The starting design was a 78-residue minibinder that lay against heme oxygenase from Alteromonas with its second and third helices and the loop between them.

Target sequence: MRNLFTALKQDTQANHSVLENTFPFSIYHDDSLFDEKAYLAILKIMSMFHQAAAEAVQQAELRAPALTPIASMINSDVIQNALNKDILALTKSSLTRDTHASDTYKTKAYADIHPNKPSTLSSNSPTSQAISAIYVWLGSSMGANIIVRRLNAMERDIPTNYYQAMAGCAKAWVSFKQEVDRLIPKLGLEDEAFVADAVTDANAWFTYLISLADVVVHDATQAVAVN

Starting binder sequence: FDFEKYANISSPEGMKEFLSAIGKEVKKDPSKELFDNFLNIVGKFQGFFFDEIDADLLAKILSTQDLVEKKYNEWRAQ

Computed backbone of the complex, before any changes:
């Protein structure tokens, strides 16, 4: 039986690769691809992810209070505050005078996607649901310090409050793995069925992010077709 | 310096090799080209999500990033 984190890394690699190469996230592969509208879309996607992940962790904790030590390693309020500042700054700078129709369309599309949280469509293990959400959350924080430095090096007024806050989260990764390694034996979850649940739930989070990115592609395509 | 050799790093070992090579070069001959290409190559390798914690690799990325940034800023300030 593989170690849980080895299995997570190996068996989420395909969806991780799809996400990395999917617009708007693909702009991070090359600074010449940077686009403020794509960056704004990333921040809106990540706002939905962090809200859904925090809710999933909270619900898992209610079902399994032993999860409190790992649940405390994420802070949705800090992240959402940083996102709101950046989204507001980018929204103020973005636009033509056609904003009302565009705003209504984009708001409706994101609202329609948000209710389909991955944790309600995957395993029934609260431990798997919490671990997988935090795994993807902290994994996305590991690159944030590089992203902040790349954005600052562009010598543009790109707001970086979100990625600064995420860079602060990266230090929790070691503590997270240590707490999970203590928790799994205590709960009797040292089996292949639990590892499969965790992999399933983590891939559901990546699929969720990919689906949110697909909405941005459709919105961009529709905007070009109307113009 | 041969940036094309490192254009498509796909392994931790390849990244360690790149970090060593560019760390030596930036100490000898810092430039905007080195700084820009360093950020692009590391960004391409890491992308949005870094789903592996290898404390040694992360430490090497961060320390090399600090070095390259320091040398670039010193070069700019002249």
């Amino acid at each position: 039986m593989r170690n849980l984190f080895t299995a997570l890394k190996q068996d989420t690699q395909a969806n991780h690769s799809v996400l990395e190469n999917t617009f708007p996230f693909s702009i991070y592969h090359d600074d010449s691809l940077f686009d403020e509208k794509a960056y704004l879309a990333i921040l809106k996607i990540m706002s939905m992810f962090h809200q859904a992940a925090a809710e999933a962790v909270q619900q898992a904790e209610l079902r399994a209070p032993a999860l409190t030590p790992i649940a405390s390693m994420i802070n949705s309020d800090v992240i959402q505050n940083a996102l709101n500042k950046d989204i507001l700054a980018l929204t103020k700078s973005s636009l033509t005078r056609d904003t009302h129709a565009s705003d209504t369309y984009k708001t409706k599309a994101y609202a329609d996607i948000h209710p389909n949280k991955p944790s309600t469509l995957s395993s029934n293990s609260p431990t798997s649901q919490a671990i997988s959400a935090i795994y993807v959350w902290l994994g996305s924080s590991m690159g944030a310090n590089i992203i902040v430095r790349r954005l600052n090096a562009m010598e543009r007024d790109i707001p970086t409050n979100y990625y600064q806050a995420m860079a602060g989260c990266a230090k929790a990764w070691v503590s997270f793995k240590q707490e999970v390694d203590r928790l799994i034996p205590k709960l009797g979850l040292e089996d292949e069925a639990f590892v499969a649940d965790a992999v399933t739930d983590a891939n559901a989070w990546f699929t969720y992010l990919i689906s949110l990115a697909d909405v941005v592609v459709h919105d961009a395509t529709q905007a070009v077709a109307v113009n | 310096f041969d940036f094309e050799k490192y254009a498509n790093i796909s392994s931790p070992e390849g990244m360690k090799e790149f970090l060593s090579a560019i760390g030596k070069e930036v100490k000898k001959d810092p430039s905007k080209e080195l700084f820009d290409n360093f950020l692009n190559i590391v960004g391409k390798f890491q992308g949005f999500f870094f789903d592996e914690i290898d404390a040694d690799l992360l430490a090497k990325i961060l320390s090399t990033q600090d070095l390259v940034e320091k040398k670039y800023n010193e070069w700019r300030a002249q």

On binder helix 2, F35, L39 and V42 rested on target A153, R150 and I146, respectively. Binder F50, I53 and L58 gathered around target M142, whose backbone formed a hydrogen bond with binder Q46. Salt bridges joined binder E52 to target K9, binder D66 and E69 to target R149, and binder R76 to target E155. All structures and effects on binding here are a prediction model's estimates, presumably reasonable but never measured.

## Design 1: F49V+L62E+Y72K

F49V+L62E+Y72K was predicted to impair binding relative to the start. Binder F49 had touched target S140, and binder L62 target N145, while binder Y72 had no steady partner. The variant could not be placed reliably, so it is only an inference that shrinking one hydrophobic contact and charging another loosened the fit.

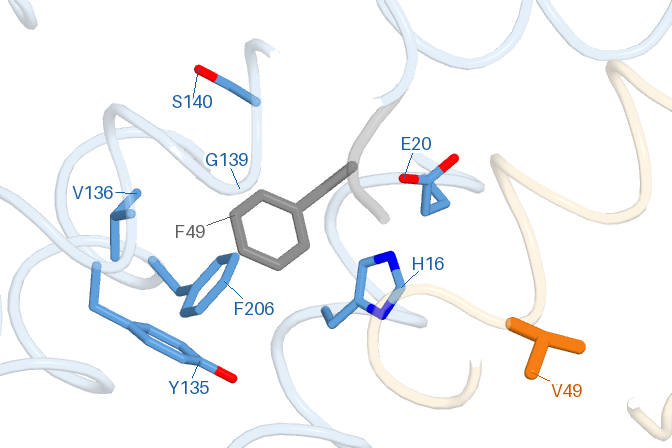
F49V overlaid on the earlier pose near target G139 and S140, with the old side chain gray, the new one orange and target residues blue. These views use one predicted model apiece and draw its polar contacts as dashes; the text goes by what most predictions agree on, which may be fewer bonds.

## Design 2: E52V+Y72R

E52V+Y72R came out behind the start in the prediction. Valine could not keep the salt bridge from binder E52 to target K9, a plausible cost. No dependable pose emerged to show this, or what the new arginine on helix 3 did.

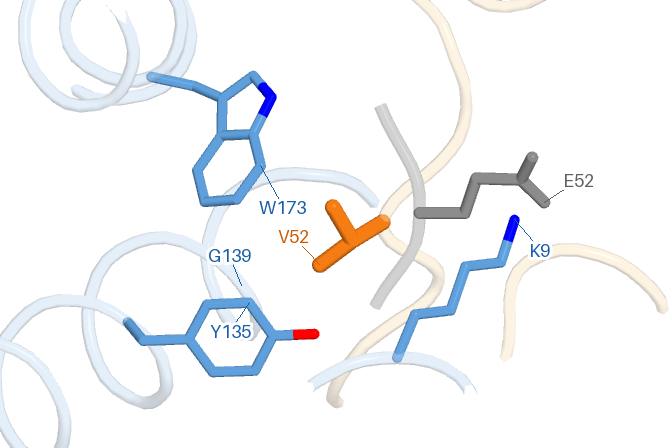
E52V beside target K9, Y135 and W173.

## Design 3: L58E+E69L+R76V

Predicted affinity decreased with L58E+E69L+R76V. These helix 3 mutations put a charge where leucine had met the nonpolar target M142 and removed the charges paired with target R149 and E155. Any of them might explain why the binder's placement became uncertain.

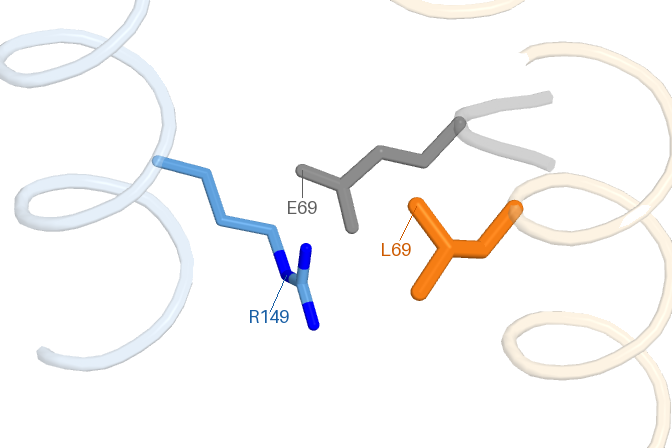
E69L next to target R149.

## Design 4: L39A+G43A

L39A+G43A was inferior to the start by the score. Binder L39 had leaned on target R150, whereas binder G43, a turn along helix 2, had no lasting contact. Alanine may have been too short to cover the arginine's hydrocarbon stem, though there was no trustworthy pose to check.

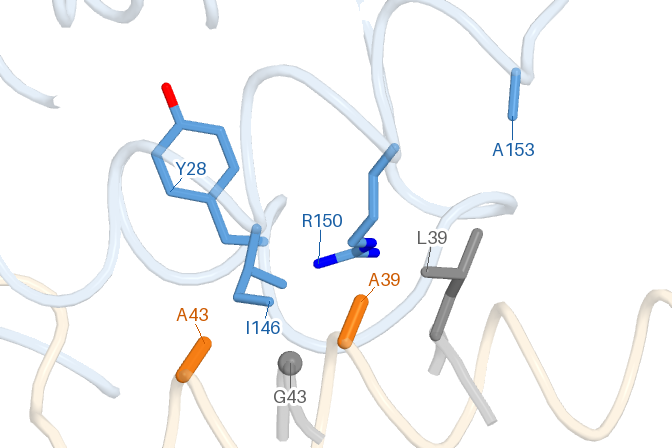
L39A and G43A near target I146, R150 and A153.

## Design 5: F49S+D51L+E52D

F49S+D51L+E52D was expected to hurt. At the end of helix 2, it removed the ring touching target S140, made an aspartate that grazed target K9 and H16 hydrophobic, and shortened the acid paired with target K9. The modelled complex was too uncertain to assign blame.

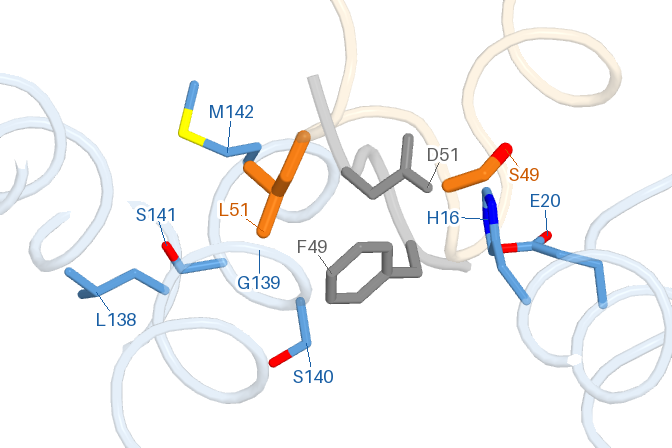
D51L and F49S overlaid on the earlier pose near target H16, E20 and S140.

## Design 6: V42Y+E69K

The prediction put V42Y+E69K behind the start. A bulky tyrosine replaced the valine against target I146, and lysine reversed the charge facing target R149. Crowding or repulsion could account for the lack of a convincing pose.

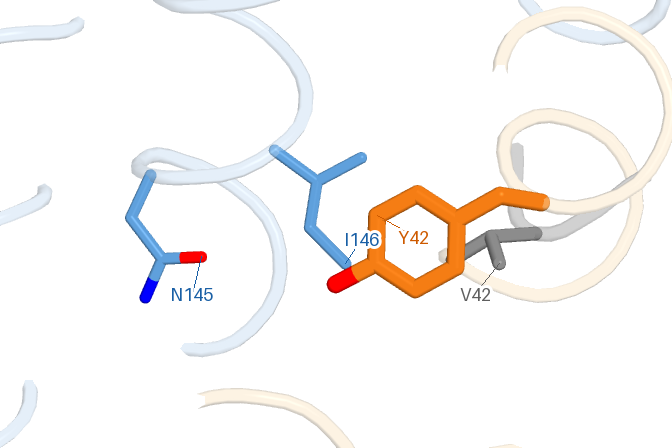
V42Y overlaid on the earlier pose beside target N145 and I146.

## Design 7: L39T+I53V

L39T+I53V decreased predicted affinity. Both mutations shortened hydrophobic side chains, one on helix 2 against target R150 and one in the loop against target M142. The binder found no reliable position, perhaps because these contacts needed the longer reach.

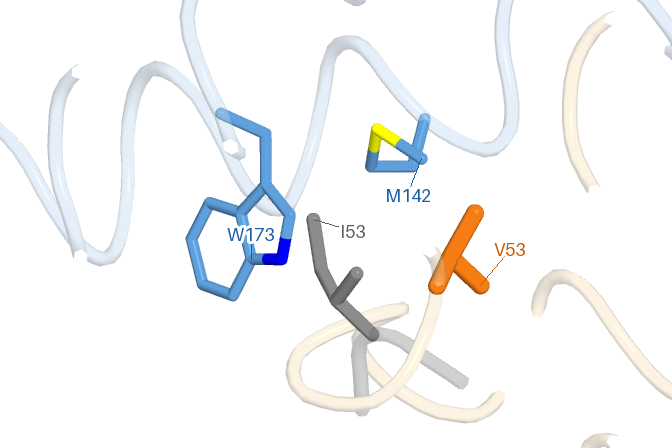
I53V near target M142 and W173.

## Design 8: D51N+L58A+D66E

D51N+L58A+D66E left predicted binding about unchanged, and the start remained the current lead. In a shifted pose, binder N51 lay against target H16 and made a backbone hydrogen bond to it, and binder A58 still reached target M142. Binder E66 lost the salt bridge to target R149. New contacts may have compensated, including hydrogen bonds from binder I53 and Q65 to target K177 and N145, respectively.

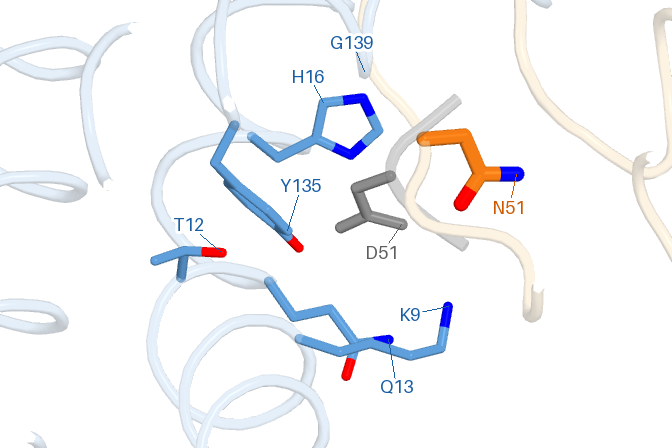
D51N among target K9, Q13 and H16.

## Design 9: L62K+R76K

L62K+R76K was predicted to impair binding. On helix 3, lysines replaced the leucine on target N145 and the arginine paired with target E155. The first change was chemically more drastic, but without a credible pose neither could be singled out.

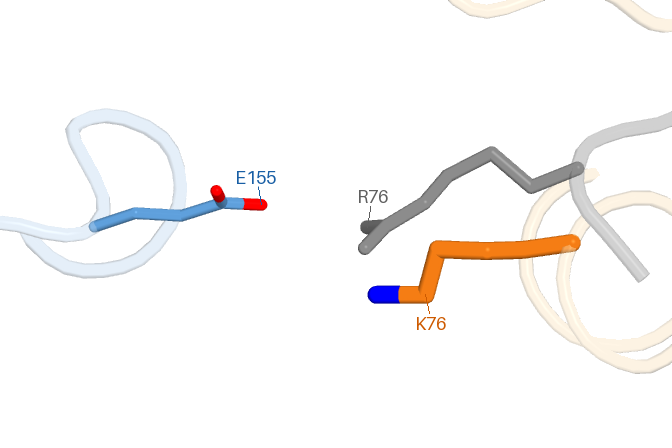
R76K beside target E155.

## Design 10: E52D+Q65L

E52D+Q65L came out far ahead in the prediction and became the current lead. Binder D52 kept the salt bridge to target K9. Binder Q65 had touched target I146, and leucine there covered both I146 and R149 of the target, plausibly a better match for their nonpolar carbons. The pose also shifted, bringing binder Q46, L62 and R76 against target M142, K171 and A153, respectively. Neither mutation was tested alone, so the credit belongs to the pair.

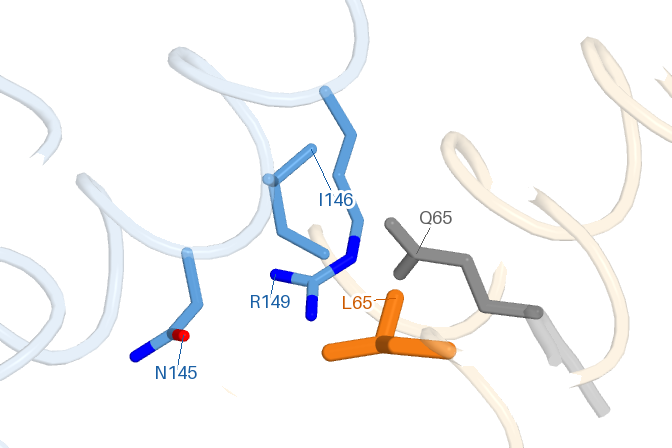
Q65L with target N145, I146 and R149.

## Design 11: D51E+L58M

D51E+L58M was about level with the current lead by the score and was not kept. Binder E51 retained contacts with target K9, W173 and K177, exchanging a hydrogen bond to target Y135 for contact with target F5. Binder M58 sat on target M142 as leucine had. Gains around target R149 and N152 may have offset the contacts lost by binder I53 and L62.

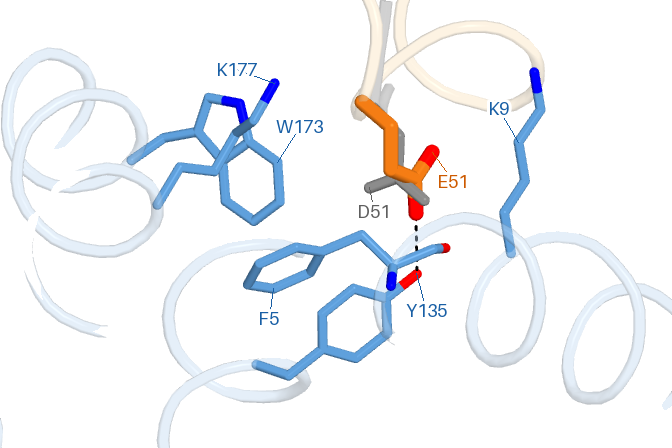
D51E among target F5, K9, Y135, W173 and K177.

## Design 12: F50T+E69Q

With F50T+E69Q, predicted affinity decreased. Binder F50 had filled a pocket lined by target Y135, L138, G139, M142 and W173, of which threonine reached only W173. Binder Q69 stayed on target R149 but traded the salt bridge for a hydrogen bond to its backbone. An underfilled pocket and the lost charge pairing were both plausible costs.

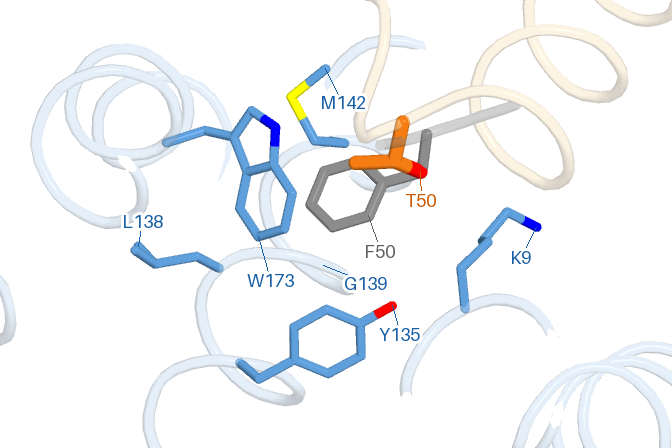
F50T with target Y135, L138, M142 and W173.

## Design 13: G47S+F50L

G47S+F50L was predicted to improve binding and was carried forward as the current lead. Binder position 47 only brushed target H16 as glycine, and H16 and E20 as serine. Binder L50 covered less of the pocket than phenylalanine had, but held target M142 and W173 and made a backbone hydrogen bond to the latter. Binder Y72 also gained contact with target A153. Leucine may have fitted more comfortably, although the contacts did not clearly explain the gain.

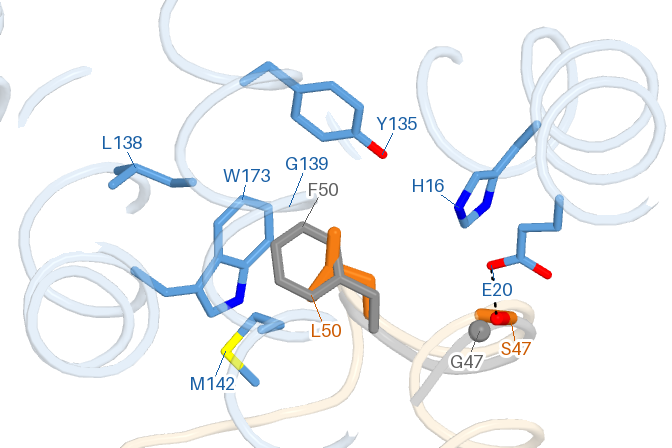
F50L and G47S near target H16, E20, M142 and W173.

## Design 14: F35Q+L39W

F35Q+L39W was inferior to the current lead by the score. Binder F35 had spanned target R149 and A153, whereas glutamine scarcely reached A153. Binder W39 kept leucine's partners, target I146, R149 and R150. The lost phenyl ring seemed the likelier cost, though tryptophan's bulk could not be excluded.

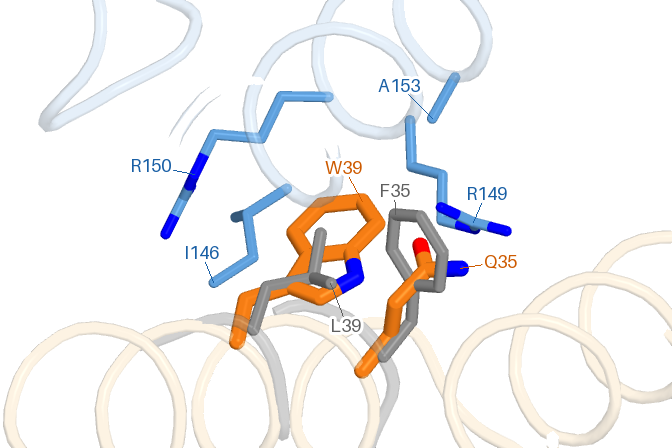
L39W and F35Q beside target I146, R149, R150 and A153.

## Design 15: L65D+D66Q

Predicted affinity decreased sharply with L65D+D66Q. Both binder positions had engaged target R149, the leucine through nonpolar contact and the aspartate through a salt bridge. The variant had no reliable pose, suggesting that an acid moved one position earlier could not stand in for that arrangement.

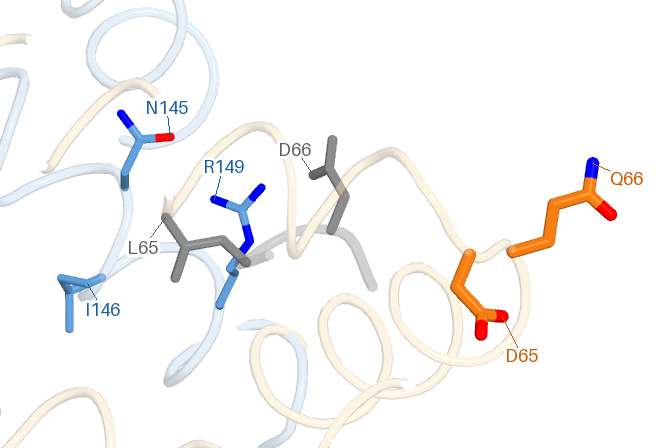
L65D and D66Q overlaid on the earlier pose near target N145, I146 and R149.

## Design 16: L50W+L58I+E69M

L50W+L58I+E69M was expected to hurt badly. Binder W50 kept target W173 but left target M142 for H16 and Y135. Binder I58 met target K171 in place of M142 and V174, and binder M69 touched target R149 and N152 without a salt bridge. The design probably suffered from loosening its hold on target M142 and R149 together.

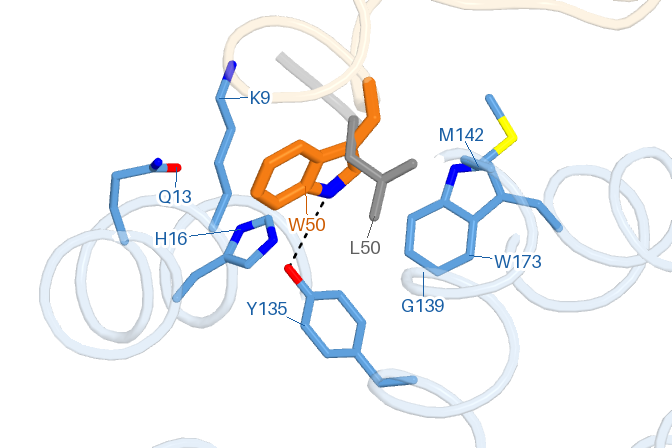
L50W among target H16, Y135, M142 and W173.

## Design 17: F48N+F49H+N73D

F48N+F49H+N73D was superior by the score and became the current lead. Binder F48 had rested on target Q13; asparagine instead hydrogen-bonded to it and, through its backbone, to target K9. Binder F49 had by now only skimmed target K9, and histidine had no steady partner, nor did binder position 73 before or after. Elsewhere, binder L50 reached target Y135, and binder I53 and E69 gained hydrogen bonds to target K177 and N152. Polar residues may have suited this polar edge better, though no mutation was isolated.

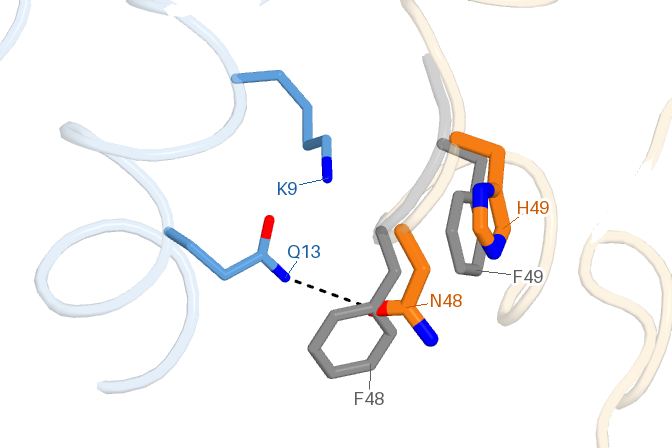
F48N and F49H beside target K9 and Q13.

## The final design

Design 17 was the best overall, far ahead of the start in the prediction. It carried G47S+F48N+F49H+F50L+E52D+Q65L+N73D.

Final binder sequence: FDFEKYANISSPEGMKEFLSAIGKEVKKDPSKELFDNFLNIVGKFQSNHLDDIDADLLAKILSTLDLVEKKYDEWRAQ

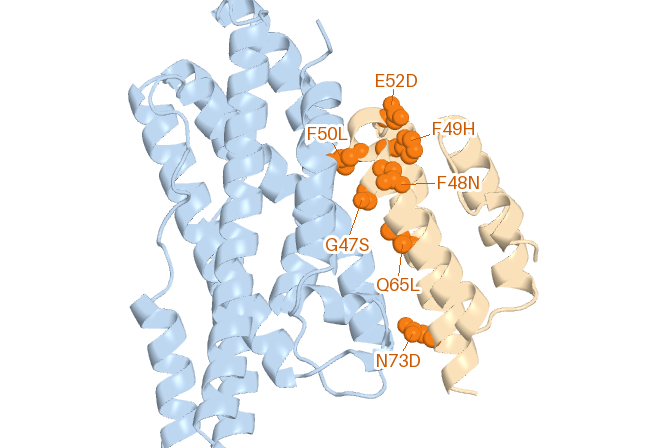
The whole final complex, with the target pale blue, the binder pale orange and side chains that differ from the start as orange spheres.

## What the target wants

Because mutations always came in groups, preferences at single positions are inferred. The predictions favored hydrophobic cover over target I146, R149, R150 and A153, supplied by binder F35, L39, V42, L65 and Y72. They also favored acids at binder 66 and 69 facing target R149, so that both its stem and its charge were engaged. Every design that replaced binder E69 fell behind, whereas losing the salt bridge from position 66 was once tolerated.

Around target M142 and W173, the predictions favored medium-sized hydrophobic residues, binder L50, I53 and L58, although position 58 also accepted alanine or methionine. At the polar edge, they favored hydrogen bonding, from binder N48 to target K9 and Q13 and from the backbone of binder D51 and I53 to target K177.

The changes to avoid, as modelled, were charges at binder 58, 62 or 65, a polar residue at 35, shorter side chains at 39 or 53, threonine at 50, and oversized rings such as tryptophan at 39 or 50 and tyrosine at 42.